A tryptophan on a β-strand, flanked by hydrophobic side chains and proline-rich loops, marks the site on flagellar assembly factor FliW from Myxococcota. A 92-residue minibinder was designed against it. All structures were computed, as was every verdict on whether binding rose, fell or stayed level; nothing was measured.

Target sequence: MTMPLGIPGFVQAQEFFLLDHRPGSMFRWLQCVNLPELAFVVVDPLTAIPDYPVDLVRRSVNFLDLDPDEDMIVLAICTVPPAPEPPTLNLLAPIGIGLTSRRGAQVVLHETGFGPREEFLPPRP

Starting binder: MELLRIDRPDVRIRIYIDDDGNLVGTVTAKGDYGDDDEDDLAFLGLIREALVAAAREMLRRNIEDVDFDKATVEYERDGNTQRITIVFPRRR

Computed backbone of the complex, before any changes:
Amino acid sequence: MTMPLGIPGFVQAQEFFLLDHRPGSMFRWLQCVNLPELAFVVVDPLTAIPDYPVDLVRRSVNFLDLDPDEDMIVLAICTVPPAPEPPTLNLLAPIGIGLTSRRGAQVVLHETGFGPREEFLPPRP
Amino acid sequence: MELLRIDRPDVRIRIYIDDDGNLVGTVTAKGDYGDDDEDDLAFLGLIREALVAAAREMLRRNIEDVDFDKATVEYERDGNTQRITIVFPRRR
């Protein structure tokens, strides 16, 4: 898949692939091909926030010229720190990807109240 | 055709081109990597390392003949040994 504008801070990071971590896992990998060190864990933000504004993400990536009927997925970058700290999601700047065109972009959702380091805790006792 | 071999006491990583021209990465890990969320998070680091290594070998060797969008992952468990196989199929 292609991200024509790269990601913020890495405009040359334009070719990525998306890989499931394991069957049934909520985690996926977004790996840059041309900058190997850019390997991100990503999560569907609807897993954490059922009302996450995916329609706003769709509108925010209109510049990609996705087909009107094209399915899109939304991903949030997950930071997985050393063991005692919980993982966090960047709910402020999700990634929208058109499934047919395979074009995507990371966009900032201004004024939604979501932050770049929202704690994401799997079910706990 | 083997491109990279990493051997550590409890982890083995291999990157190679198979007979069909697919780029394959394997991670073989020995230890108590269970199904609970804590073990999933620890295992993510090993997979990240293998993905970075595979991408580096692709760039170093100018491998452009694989279809990244059709990559697959297979998991196998045999007792305390887990094996992950990532296949990047040859582009048609």

The binder's first helix lay across that tryptophan, W29, with a loop and two strands alongside. Each mutant was made from the best design so far, called the reference, and compared with it. All mutations were in the binder.

## Mutant 1: D69R

Of the reference and D69R, the reference was the better predicted binder. D69, in a binder loop, had formed a salt bridge with target R102. The mutant could not be placed reliably on the target, plausibly because the mutation set one positive charge against another.

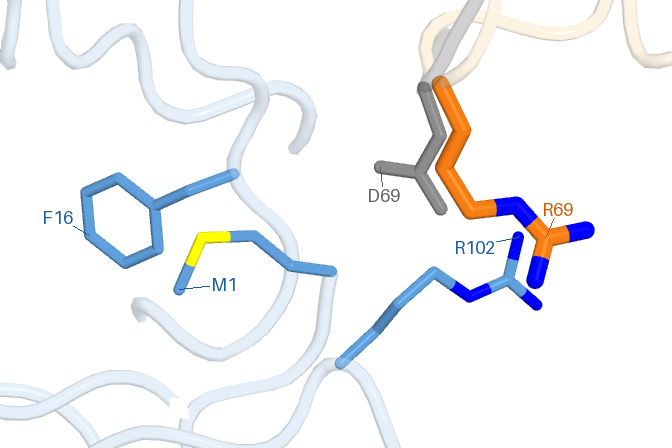
D69R laid onto the reference pose near target M1, F16 and R102, with the old side chain gray, the new one orange and target residues blue. The close-ups each come from a single predicted structure, whose polar contacts are dashed; the text counts only contacts that most of the models share.

## Mutant 2: L51V/D69F

L51V/D69F was predicted to be unfavorable for binding. L51, on the helix, had rested against target F17, L19 and W29. Valine has less reach, and phenylalanine at 69 cannot form the salt bridge to target R102. No dependable complex emerged, and either mutation could have been responsible.

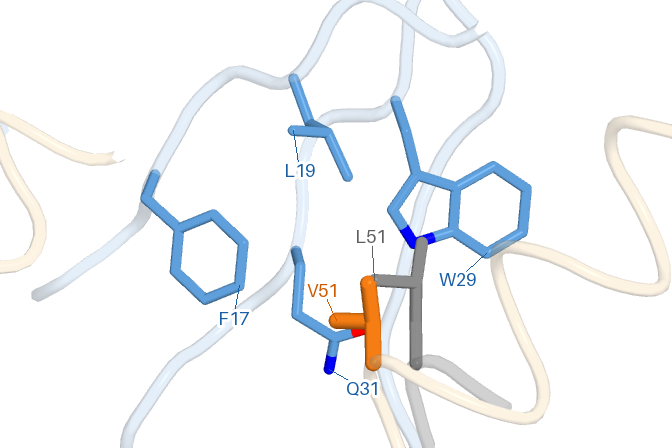
L51V with target F17, L19, W29 and Q31.

## Mutant 3: L44D/F68H

Per the model, L44D/F68H probably impaired recognition of FliW. Helix residue L44 had lain against target H21 and W29, and loop residue F68 against target F17 and V33. The mutant's placement was uncertain. Both mutations put polar groups on largely hydrophobic surfaces, where burying an aspartate would be especially costly.

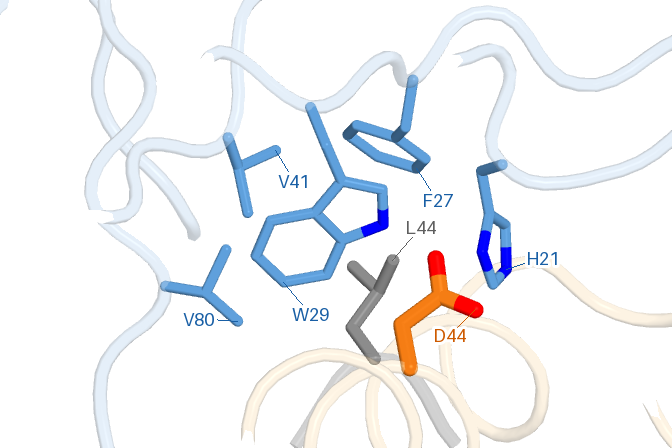
L44D laid onto the reference pose among target H21, F27, W29, V41 and V80.

## Mutant 4: L41F/L51V

L41F/L51V was expected to bind less strongly than the reference. L41, on the helix, had touched target F27 and V80. Again there was no trustworthy complex to inspect. Shortening L51 was a plausible cause, shared with mutant 2, but L51V was never tested alone.

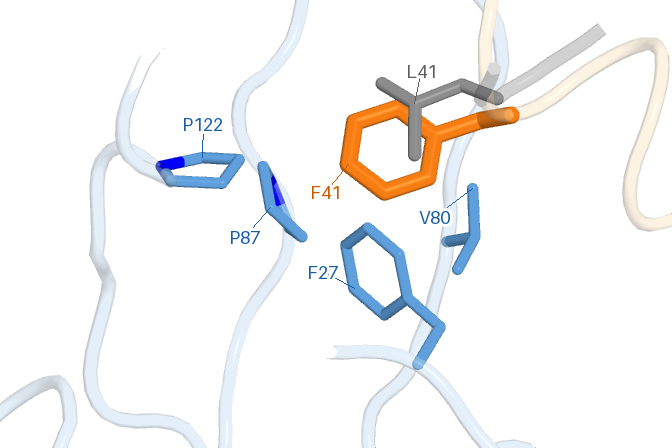
L41F with target F27, V80, P87 and P122.

## Mutant 5: L41R

When L41R was introduced, predicted binding improved. The arginine left target F27, kept V80, reached A83 and hydrogen-bonded to the backbone of P81 and E85. Proline-rich loops often leave carbonyls exposed, and a long side chain with several donors probably suited this one. Elsewhere, binder D40 gained a hydrogen bond to target H21, while binder L51 lost touch with target L19. L41R was carried forward.

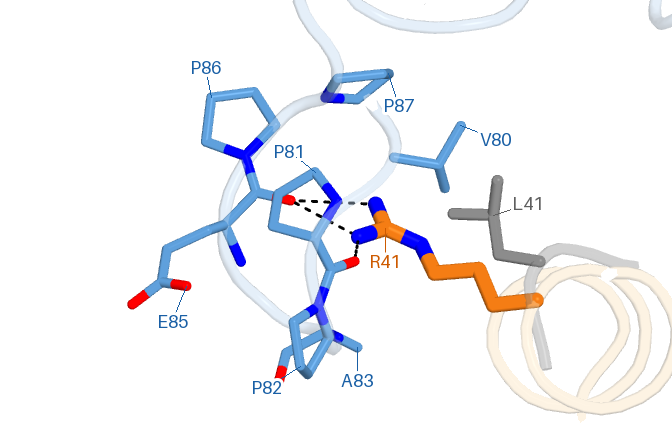
L41R beside target V80, P81, P82, A83, E85 and P87.

## Mutant 6: R41F

Between R41F and the reference, the prediction favored the reference. The phenylalanine nestled among target F27, V80, P87 and P122 but could not replace the arginine's backbone hydrogen bonds. Binder F43, L44 and L51 also lost some packing. At this position, polar bonds to the loop appeared to be worth more than hydrophobic contact.

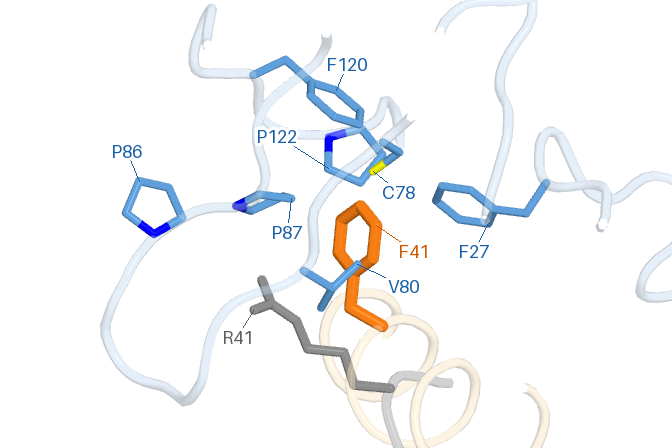
R41F with target F27, V80, P87, F120 and P122.

## Mutant 7: D40E/R56K

D40E/R56K had essentially no effect on predicted binding, and the reference stayed. Both helix mutations conserved charge. E40 kept the hydrogen bond to target H21 and the salt bridge with R22, while K56 still touched target P36 and paired with E37. Charge seemed to matter more than exact shape here.

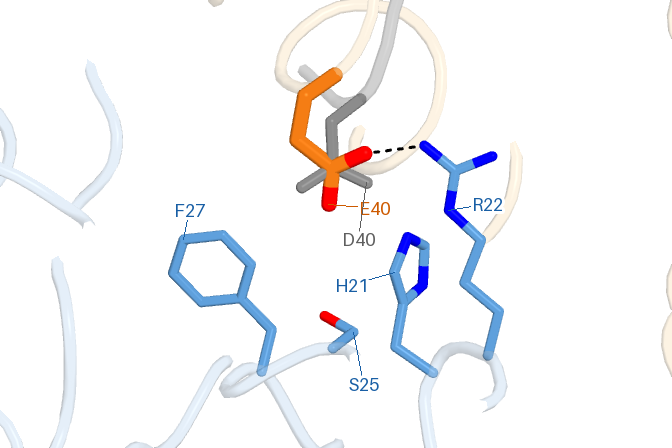
D40E with target H21, R22, S25 and F27.

## Mutant 8: R41K/L59I

The model suggested that R41K/L59I weakened recognition. Lysine kept target V80 and the backbone bond to E85, but lost A83 and the bond to P81. Farther along the helix, I59 retained leucine's contact with target P36 and added N34. A single amine may have spanned the loop less well than a guanidinium, although L59I could also have contributed.

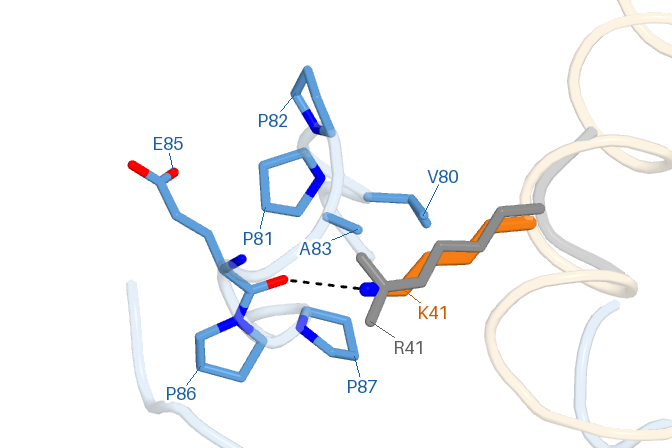
R41K beside target V80, P81, A83 and E85.

## Mutant 9: R48I/Y75V

R48I/Y75V was predicted to bind far less strongly than the reference. Helix residue R48 had lain over target W29 and A39 and hydrogen-bonded to the backbone of E37. Y75, on a binder strand, had covered target R22 and P23. No reliable complex was obtained, perhaps because short, branched side chains left both patches uncovered.

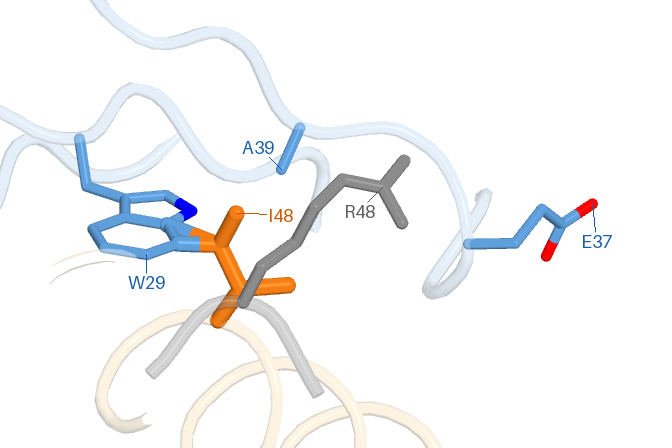
R48I with target W29, E37 and A39.

## Mutant 10: V52R/A55I

With V52R/A55I, modelled binding improved. R52 kept valine's contact with target P36 and added a salt bridge to E37. One helical turn away, I55 retained alanine's contacts with target Q31 and P36 and extended to F17. Binder D35 and D40 also gained polar contacts with the target's H21–S25 loop. Charge pairing and fuller packing may both have helped, and the pair was carried forward.

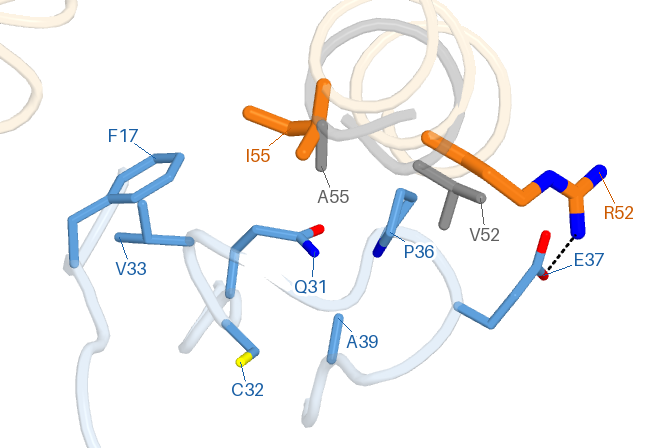
V52R and A55I with target F17, Q31, P36 and E37.

## Mutant 11: L44F/V73T

Of the reference and L44F/V73T, the mutant was the better predicted binder. F44 touched the same target residues as L44 had in the reference (H21, F27, W29, V41 and V80), perhaps filling that aromatic hollow more completely. On a binder strand, T73 kept valine's contact with target L19 and added a hydrogen bond to the backbone of D20. Both mutations were kept, despite the loss of binder D35's salt bridge to target R22.

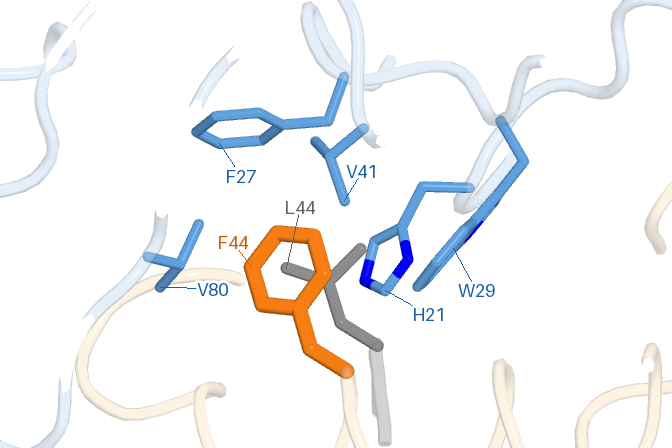
L44F among target H21, F27, W29, V41 and V80.

## Mutant 12: R48F/E74W

R48F/E74W was strongly unfavorable in the prediction. F48 touched target W29 and V41 but gave up arginine's backbone bonds to P36 and E37, and binder F44 lost contact with target W29. Strand residue E74 had only grazed target P23, and W74 found no lasting partner. A rigid ring at 48 may have crowded its neighbors, though a cost from W74 could not be excluded.

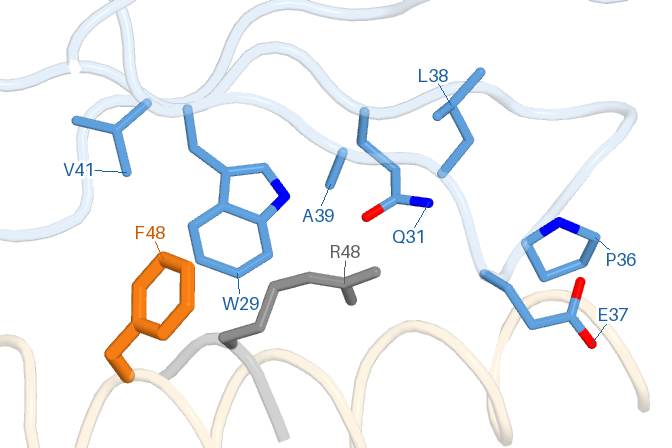
R48F with target W29, P36, E37, A39 and V41.

## Mutant 13: M58G

According to the model, M58G probably impaired recognition. M58 had only brushed target V33, glycine made no steady contact, and a few contacts were even gained elsewhere. The contacts therefore did not explain the result. Glycine may have destabilized the binding helix.

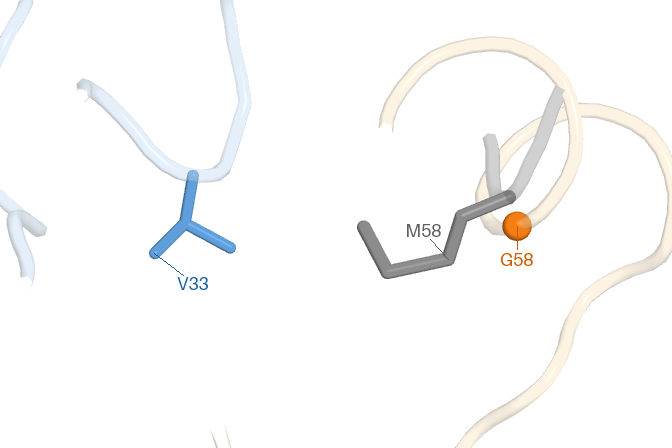
M58G near target V33.

## Mutant 14: D37F/L59R

D37F/L59R was expected to bind more strongly than the reference. Binder D37 had made almost no contact, whereas F37 settled among target F27, V80, P87 and P122. This was the patch F41 had reached in mutant 6, now filled without sacrificing R41. Toward the helix's other end, R59 gave up leucine's contact with target P36, stayed against N34 and hydrogen-bonded to the backbone of V33 and N34. Either gain could have mattered, and the pair became part of the reference.

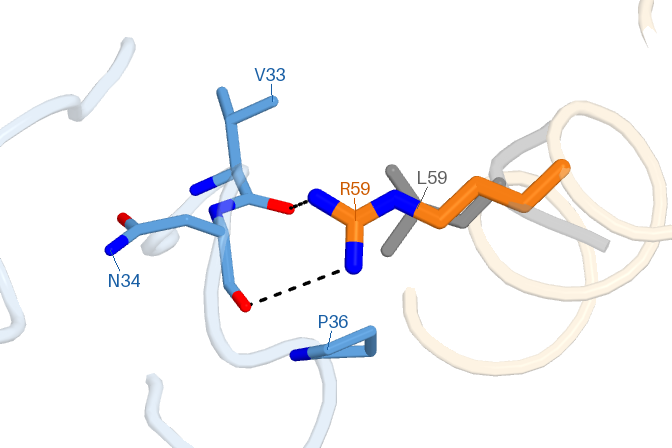
L59R with target V33, N34 and P36.

## Mutant 15: R48K

When R48K was introduced, predicted binding held about steady, and R48 was retained. Lysine still lay on target W29 but lacked the backbone bonds to E37 and A39, so those bonds appeared dispensable. Together with mutants 9 and 12, this suggested that a long, flexible, positive side chain over the tryptophan was what counted.

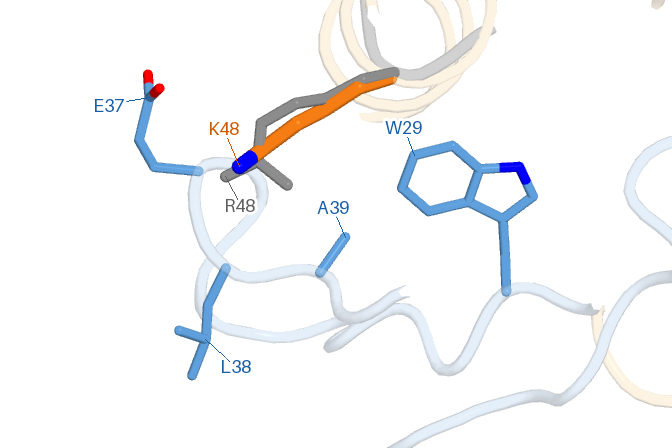
R48K with target W29, E37, L38 and A39.

## Mutant 16: R52K/I55Y

Compared with R52K/I55Y, the reference was the better predicted binder. K52 kept the salt bridge with target E37 but lost P36. Y55 retained isoleucine's contacts with target Q31 and P36 and added backbone bonds to C32 and V33. However, binder L51 lost target W29, and binder R56 lost target P36. The bulky tyrosine may have nudged the helix away, but its effect was not separated from R52K.

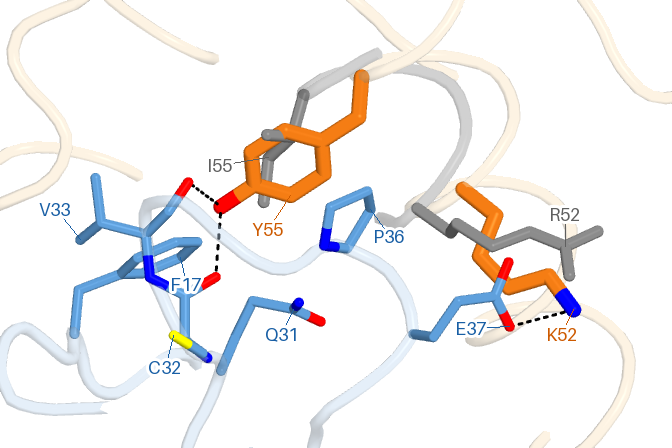
R52K and I55Y with target Q31, C32, V33, P36 and E37.

## What the predictions favored

The best design was mutant 14, carrying D37F/L41R/L44F/V52R/A55I/L59R/V73T. Its interface was modelled with confidence, and it was predicted to bind far better than the starting binder.

Final binder: MELLRIDRPDVRIRIYIDDDGNLVGTVTAKGDYGDDFEDDRAFFGLIREALRAAIREMRRRNIEDVDFDKATTEYERDGNTQRITIVFPRRR

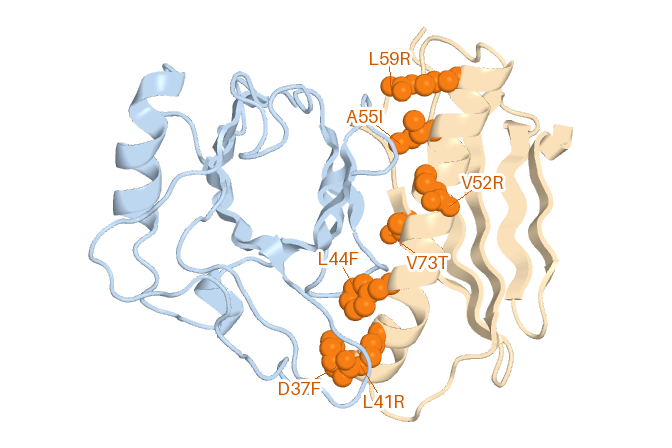
The final complex, with FliW pale blue, the binder pale orange and side chains that differ from the start as orange spheres.

The predictions favored a hydrophobic helix face around target W29, made of binder F44, I47 and L51, with arginine or lysine at 48. Binder F37 filled the patch by target F27 and P122, I55 met target Q31 and P36, and F68 covered target F17 and V33.

Around this core, they favored arginine at binder 41 and 59 to bond with target loop backbone, positive residues at 52 and 56 facing target E37, and acids at 40 and 69 facing target R22 and R102. On the binder strand, T73 bonded to the target backbone and Y75 covered target R22 and P23.

Single mutations argued against arginine at 69, phenylalanine at 41 and glycine at 58. Paired mutations, less conclusively, argued against polar residues at 44 and 68, shorter side chains at 51 and 75, lysine at 41, isoleucine or phenylalanine at 48, and tyrosine at 55.